# Nanobody substitutions against precorrin-6A synthase

The target is precorrin-6A synthase (deacetylating) from Actinomycetes, an enzyme of vitamin B12 biosynthesis.

Target sequence, which may be one domain of the protein: MIEPVEVRVVGFGMGPQHVTPEAAGALAGCDYALAVSKRDDDPLLAVRRAVCEAHGVELVVVPDPERDRSPGLDRAGYEGAVADWYAARLAAYRSVLTERGGVCAFLVWGDPSLYDGTIRIVRDLAVPYDVLPGISAPQMLAARHGIVLHDVGQPVHVTTARRLRADVAAGQRNVVVMLTGGVDLEGFEDWTIWWGANLGGAGERLVSGLVRDVVEDIGAARVAAKAEAGWVMDLFLLRAPVDGSDGSDGGDGGDAEGSDDGAA

Starting nanobody sequence: EVQLVESGGGLVQAGGSLRLSCAASGSISNVKGMGWYRQAPGKQRVVVASIDSDGETAYSNSVKGRFTISRDNAKNTVYLQMNSLKPEDTAVYYCWLQKGILKVYWGQGTQVTVSS

The two are predicted to dock like this:
Amino acid sequence: MIEPVEVRVVGFGMGPQHVTPEAAGALAGCDYALAVSKRDDDPLLAVRRAVCEAHGVELVVVPDPERDRSPGLDRAGYEGAVADWYAARLAAYRSVLTERGGVCAFLVWGDPSLYDGTIRIVRDLAVPYDVLPGISAPQMLAARHGIVLHDVGQPVHVTTARRLRADVAAGQRNVVVMLTGGVDLEGFEDWTIWWGANLGGAGERLVSGLVRDVVEDIGAARVAAKAEAGWVMDLFLLRAPVDGSDGSDGGDGGDAEGSDDGAA
Amino acid sequence: EVQLVESGGGLVQAGGSLRLSCAASGSISNVKGMGWYRQAPGKQRVVVASIDSDGETAYSNSVKGRFTISRDNAKNTVYLQMNSLKPEDTAVYYCWLQKGILKVYWGQGTQVTVSS
Repeated sequence: MIEPVEVRVVGFGMGPQHVTPEAAGALAGCDYALAVSKRDDDPLLAVRRAVCEAHGVELVVVPDPERDRSPGLDRAGYEGAVADWYAARLAAYRSVLTERGGVCAFLVWGDPSLYDGTIRIVRDLAVPYDVLPGISAPQMLAARHGIVLHDVGQPVHVTTARRLRADVAAGQRNVVVMLTGGVDLEGFEDWTIWWGANLGGAGERLVSGLVRDVVEDIGAARVAAKAEAGWVMDLFLLRAPVDGSDGSDGGDGGDAEGSDDGAA
Repeated sequence: EVQLVESGGGLVQAGGSLRLSCAASGSISNVKGMGWYRQAPGKQRVVVASIDSDGETAYSNSVKGRFTISRDNAKNTVYLQMNSLKPEDTAVYYCWLQKGILKVYWGQGTQVTVSS
């Protein structure tokens, strides 16, 4: 008798060293984990495999369905190809889950809440599920550079490279940029950047400074990270220059005395 | 402690309709989701439908377009409206409720039989 399917969406941070005790407890109750891969030598699959080995969980690998990427697709054809690909991927997951049953882990790089599609897929499977958080790439970025993502009392905006320029045009001045696909920082020469790649893993690289001073270093470091690890995942915090003429001087009394540990 | 009681099952002709109910009682705070699985004779228990705490629904491919899951929060009850029933829908239907971290409760099931 195959047990009914239940799913645990588990954020594992940047690798096995980041699996929290709560996530480890959730993994201990899983019968297997499921991942998709386009090919057998997928280096990102290797990280998931290491997590599974460290926690004694069988990893089931399913081939990722091909998506129609034909040149010349119009908007409707592109959207149809994405929908077909999603449906095929969902069907592949259902097939494994139906065959095996039991408690299945979905392993998510970093944390499931940040630009990840796993929760959406699991909701569409109509199964009971839980989400276990992980250390996110923005948290790792801040820790590695020894910074706080925001100044005291100021917001931080999490966005993507695709949206960066629109968000800055709309007034955002302190942005974490994910899903970079490479760095195009034209127009940001006077901004400060804290950049990181492959945080916590093979090929880890860090660069920070004024964009005009470090943009070439970032490009070189990104190439080096990919050469060392076989893959690259990078992100950065980008912060506008301080304008002393508008009274946003960091030396005024805007920082409340006796504020809790949130001022750190 | 949560108790789930299903009702509304029975015998129906193909093409007919049934509405299943599942009433939850006991410690029902922090409900993350509710749903239905079914088990046909000699088969495993499989997904039918779910409804999350924010009201979003999901369905298996075999029932999508024919079945509708809904919830009455005031009564702590989930419903499954089953239309255009087919003989392959014959199964014991189980309600489930997920509450808190890693805790799923199951009902005892209600039989649905669809005659050709």

The site centres on target residues R123 to D130, which run from a helix through a loop (A126, V127, P128) into a strand. Around them lie the target's N-terminal residues, including I2, P4 and R8, and helical residues such as A26 and R94. Numbering is sequential along each chain and follows no antibody scheme. All structures and outcomes here come from computation, and none from experiment.

Each candidate is made from, and compared with, the working design, meaning the best design so far.

## The target's loop and its flanks

Q: What does W96F, in the binder's CDR3, do?

A: Predicted affinity falls sharply. W96 rests against V127 and P128 in the target's loop, and with phenylalanine the complex can no longer be modelled with confidence. Phenylalanine is still aromatic but smaller, so the broad tryptophan ring is probably needed to cover this nonpolar patch. The starting sequence remains the working design.

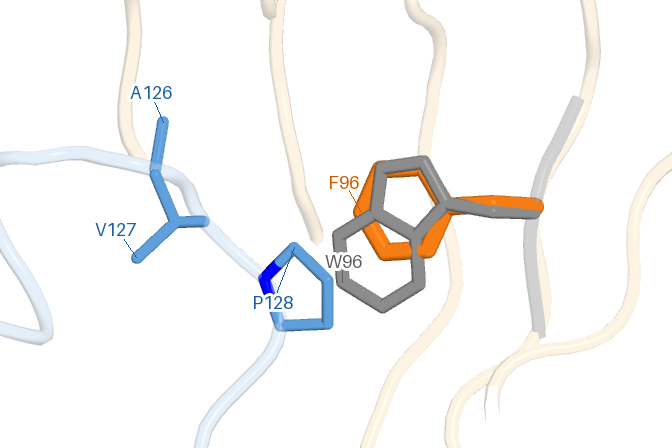
W96F is overlaid on the working design's pose, with the old side chain gray, the new one orange and target A126, V127 and P128 blue. In every panel, a dashed line is a polar contact in that particular model; only those that persist from model to model count as bonds in the text.

Q: What about W96R together with S50T in CDR2?

A: The pair brings a large fall in predicted affinity and is dropped. Binder S50 lies against target A126, beside the patch that W96 covers, and the candidate has no dependable pose. Arginine would put a charge against nonpolar V127 and P128, while threonine adds a branch close to the backbone. Either could be harmful, and this candidate cannot separate them.

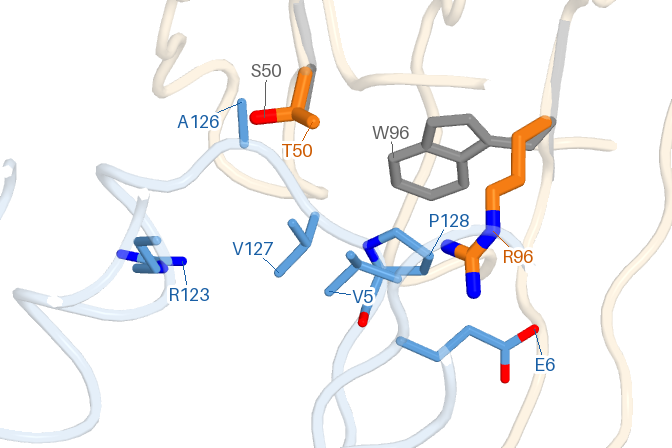
W96R and S50T are overlaid on the working design's pose near target V5, E6, R123, A126, V127 and P128.

Q: How does a candidate with D54E in CDR2 and I101V in CDR3 fare?

A: Predicted affinity falls, so neither is kept. Binder D54 forms a salt bridge with target R123, whereas the longer E54 hardly meets it, and the bridge from binder E56 to R123 also disappears. I101 only grazes target E22 and D130, and V101 grazes D130. The lost salt bridges seem the likelier cause, suggesting that the placement of a charge matters, though neither substitution is tested alone.

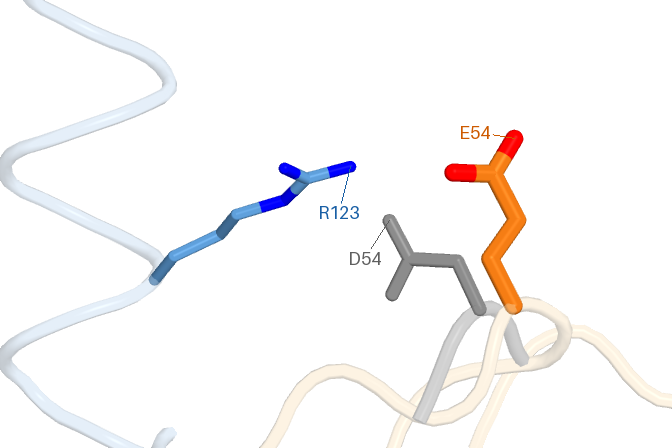
D54E is shown with target R123.

Q: What follows from Y59T in CDR2 combined with Q98V in CDR3?

A: Predicted affinity falls steeply, and both are discarded. Binder Q98 lies against target Y129 and hydrogen bonds to its backbone and to D130, while the backbone of binder Y59 bonds to target R94. Valine's side chain cannot form hydrogen bonds, which makes Q98V a plausible cause. However, the candidate cannot be placed reliably, and Y59T may contribute.

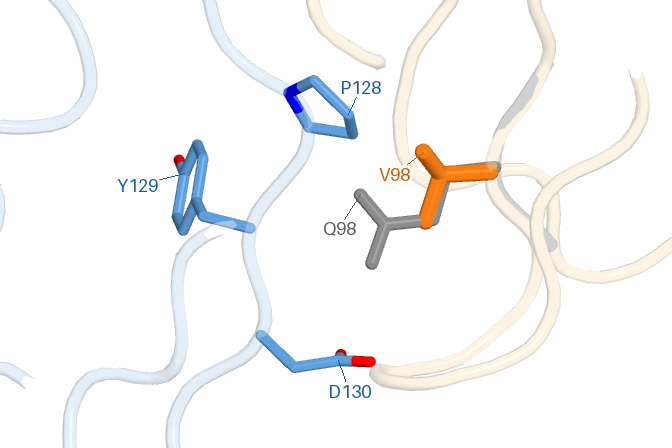
Q98V is overlaid on the working design's pose beside target P128, Y129 and D130.

## The patches around target D130 and A126

Q: What is the effect of L102T alone, in CDR3?

A: It lowers predicted affinity, and leucine stays. Binder L102 fits against target R8, A26 and D130, and its backbone hydrogen bonds to D130. Threonine keeps that bond and the R8 contact but loses the packing with A26 and D130. A short, polar side chain apparently fills too little of this space.

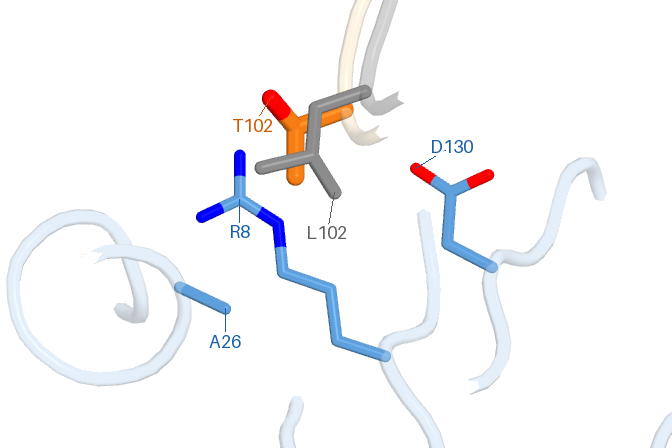
L102T is shown among target R8, A26 and D130.

Q: Suppose CDR2 takes both S50V and Y59W. What happens?

A: Predicted affinity falls far below that of the working design, which stands. No trustworthy pose remains in which to follow the contact of position 50 with target A126, or the backbone bond of position 59 to target R94. Both substitutions add bulk, so crowding is possible at either place.

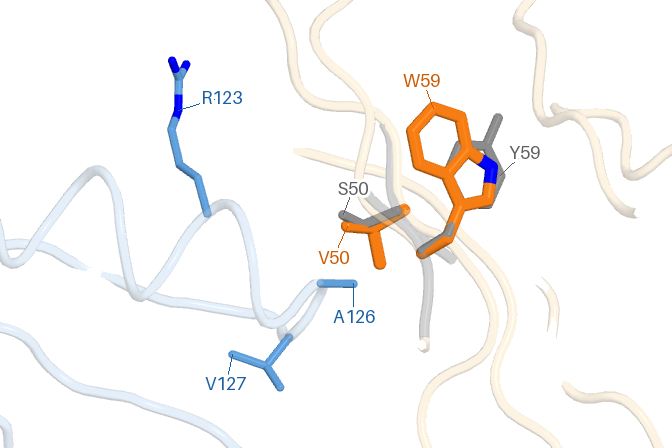
Y59W and S50V are overlaid on the working design's pose with target R123, A126 and V127.

Q: How do the conservative substitutions Y59F and L102I fare together?

A: Predicted affinity falls, and the pair is set aside. Binder F59 keeps the backbone bond to target R94, which needs no side-chain hydroxyl. I102 merely brushes target D130, giving up leucine's packing and backbone bond. This points toward position 102, where isoleucine's branch near the backbone may fit poorly, although Y59F cannot be excluded.

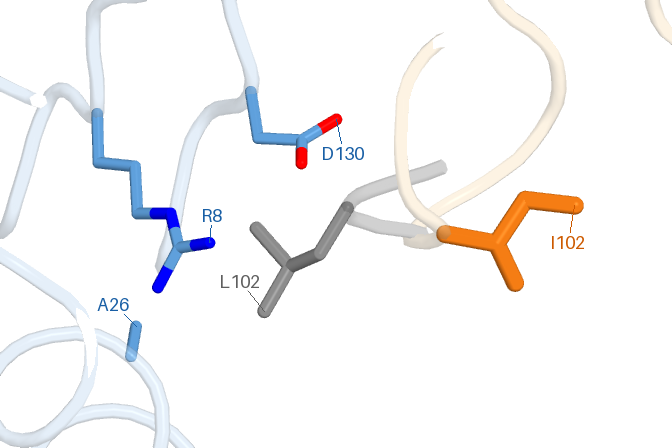
L102I is shown with target R8, A26 and D130.

Q: What does S50V do by itself?

A: The fall in predicted affinity is large, and serine stays. S50 sits against target A126, but with valine the binder finds no convincing placement. S50V is therefore enough to produce a loss like the one seen alongside Y59W. Valine and threonine both branch at the beta carbon, a shape that may be hard to accommodate here.

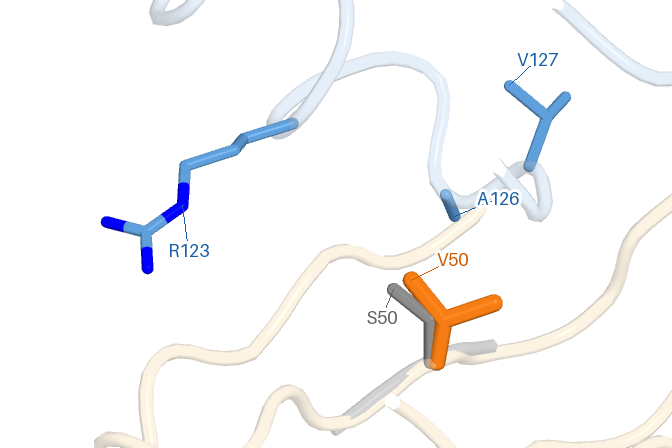
S50V is overlaid on the working design's pose near target R123, A126 and V127.

Q: Back in CDR3, what comes of L102S?

A: Predicted affinity falls, so the working design is unchanged. Binder S102 keeps the backbone bond to target D130 and adds hydrogen bonds to R8 and D130, but leucine's packing is gone. The salt bridge from binder E56 to target R123 is also lost. New hydrogen bonds must compete with water, and here they seem not to repay the losses.

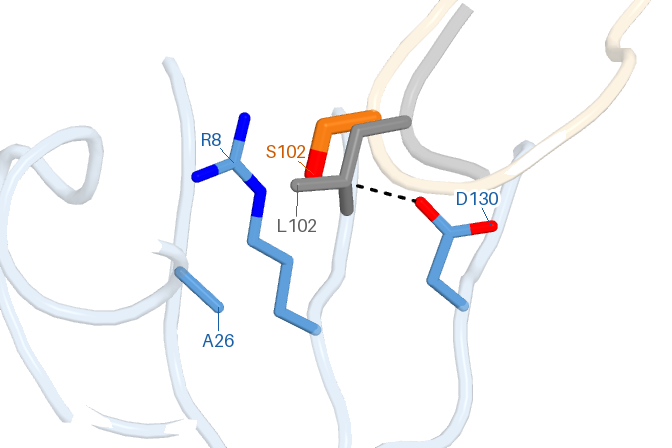
L102S is shown beside target R8, A26 and D130.

Q: What is the result of S50T with E56D, both in CDR2?

A: Predicted affinity falls heavily, and neither is retained. In the working design S50 touches target A126 and E56 pairs with target R123, while the candidate's pose is too uncertain to read. The shorter aspartate may fail to reach R123. Threonine's resemblance to valine also makes S50T suspect, but it is not tested alone.

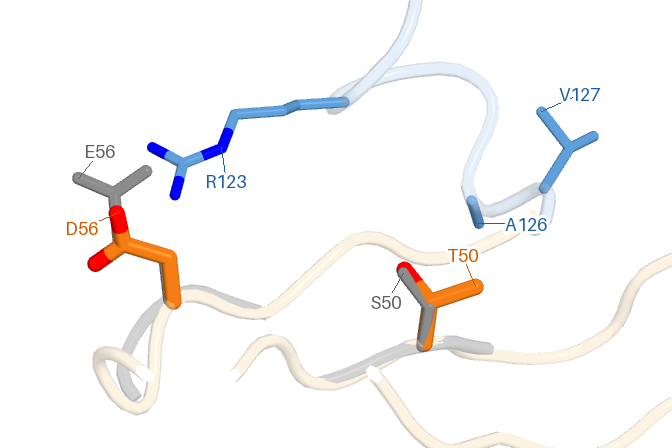
S50T and E56D are overlaid on the working design's pose with target R123, A126 and V127.

Q: How does L102Y, in CDR3, compare?

A: Predicted affinity rises, and this candidate becomes the working design. Like leucine, binder Y102 lies against target R8, A26 and D130 and keeps the backbone bond to D130. Since the partners are the same, the contacts alone do not explain the gain. A broad, flat ring may simply cover them more fully.

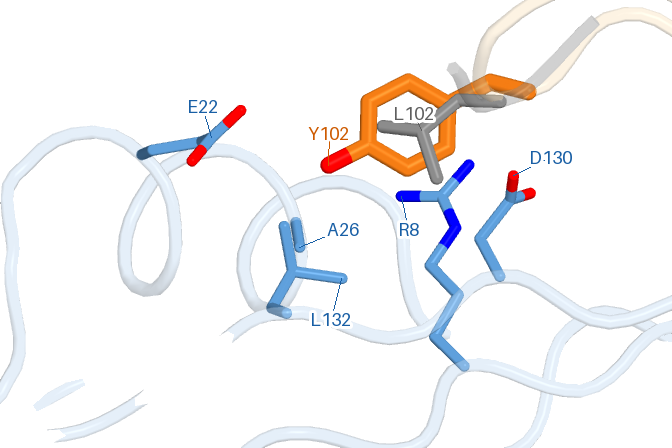
L102Y is shown among target R8, E22, A26, D130 and L132.

## From target R123 to the strand

Q: With Y102 in place, what do S50M and D52E in CDR2 do?

A: Together they raise predicted affinity, and both are carried forward. Where S50 touches only target A126, M50 also reaches V127 and Y129. E52 preserves the salt bridge that D52 makes with target R123, lies against R123 and Y129, and hydrogen bonds to Y129. The backbone bond from binder Y59 to target R94, absent from the preceding model, returns.

Methionine is larger than valine, so the earlier trouble at position 50 probably reflects branching more than size. The neighbouring residues differ here, though, and the gain cannot be assigned to either substitution alone.

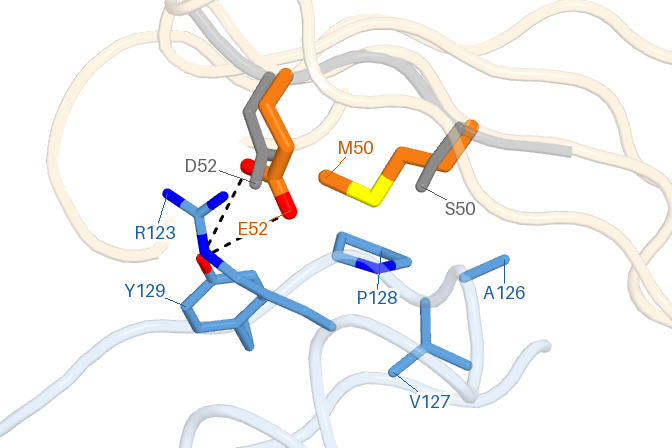
S50M and D52E are shown with target R123, A126, V127, P128 and Y129.

Q: What happens with E52Q in CDR2 and I101L in CDR3?

A: Predicted affinity rises, and both enter the working design. Neutral Q52 gives up the salt bridge to target R123 and the packing with Y129, yet still lies against R123 and hydrogen bonds to Y129. Binder M50 also loses touch with Y129, and L101 rests on target D130 as I101 does in the preceding design. These contacts do not account for the gain. Possibly binder D54 and E56 already supply enough negative charge around R123.

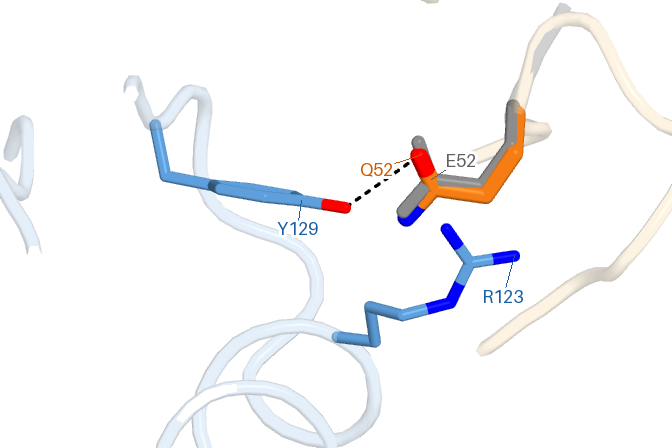
E52Q is shown with target R123 and Y129.

Q: What does Y102F, which removes a hydroxyl from CDR3, change?

A: Predicted affinity holds about level, and the working design keeps tyrosine. Binder F102 retains the contacts with target R8, A26 and D130, including the backbone bond, and also touches L132. The ring therefore appears to matter more than the hydroxyl.

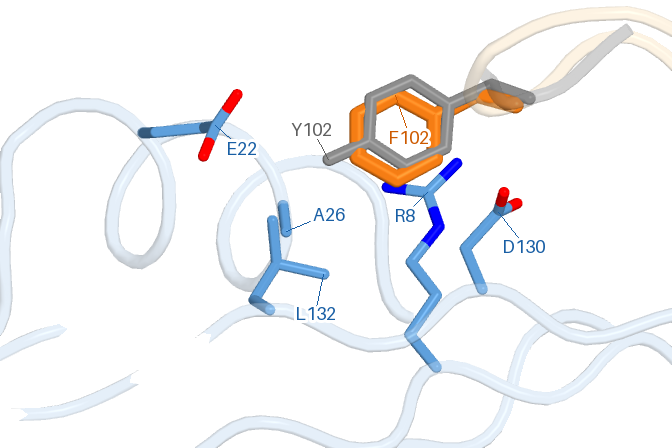
Y102F is shown among target R8, E22, A26, D130 and L132.

## The whole interface

The best design carries S50M, D52Q, I101L and L102Y. Its predicted affinity is far above that of the start, and its interface is modelled with confidence.

Final sequence: EVQLVESGGGLVQAGGSLRLSCAASGSISNVKGMGWYRQAPGKQRVVVAMIQSDGETAYSNSVKGRFTISRDNAKNTVYLQMNSLKPEDTAVYYCWLQKGLYKVYWGQGTQVTVSS

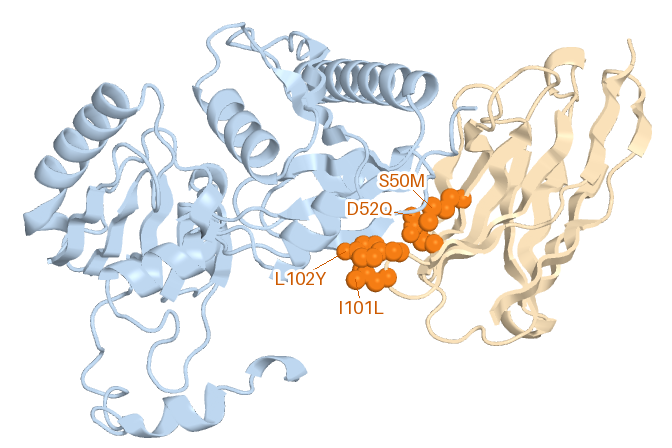
The final complex is shown with the target pale blue, the binder pale orange and the side chains that differ from the start as orange spheres.

Over the target's loop, the predictions favor broad nonpolar cover: tryptophan at binder position 96 against V127 and P128, and a flexible, unbranched methionine at position 50 against A126 and V127. Binder framework residues Y37, Q44, R45 and W106 meet the target's N-terminal stretch, but their preferences are untested.

Along the target's strand, the predictions favor an aromatic ring at binder position 102, either tyrosine or phenylalanine, with its backbone bonded to target D130. They also support keeping the hydrogen-bonding Q98, while L101 is supported only in combination with Q52. Near target R123, they favor binder D54 and E56 for salt bridges, and a polar side chain at position 52 that is long enough to reach target Y129 but need not be charged.

The predictions argue against a smaller ring at binder position 96, beta-branched residues at 50, and small polar or beta-branched residues at 102. Arginine at 96, valine at 98 and changes in acid length at 54 or 56 also look unfavorable, though that evidence comes only from paired substitutions.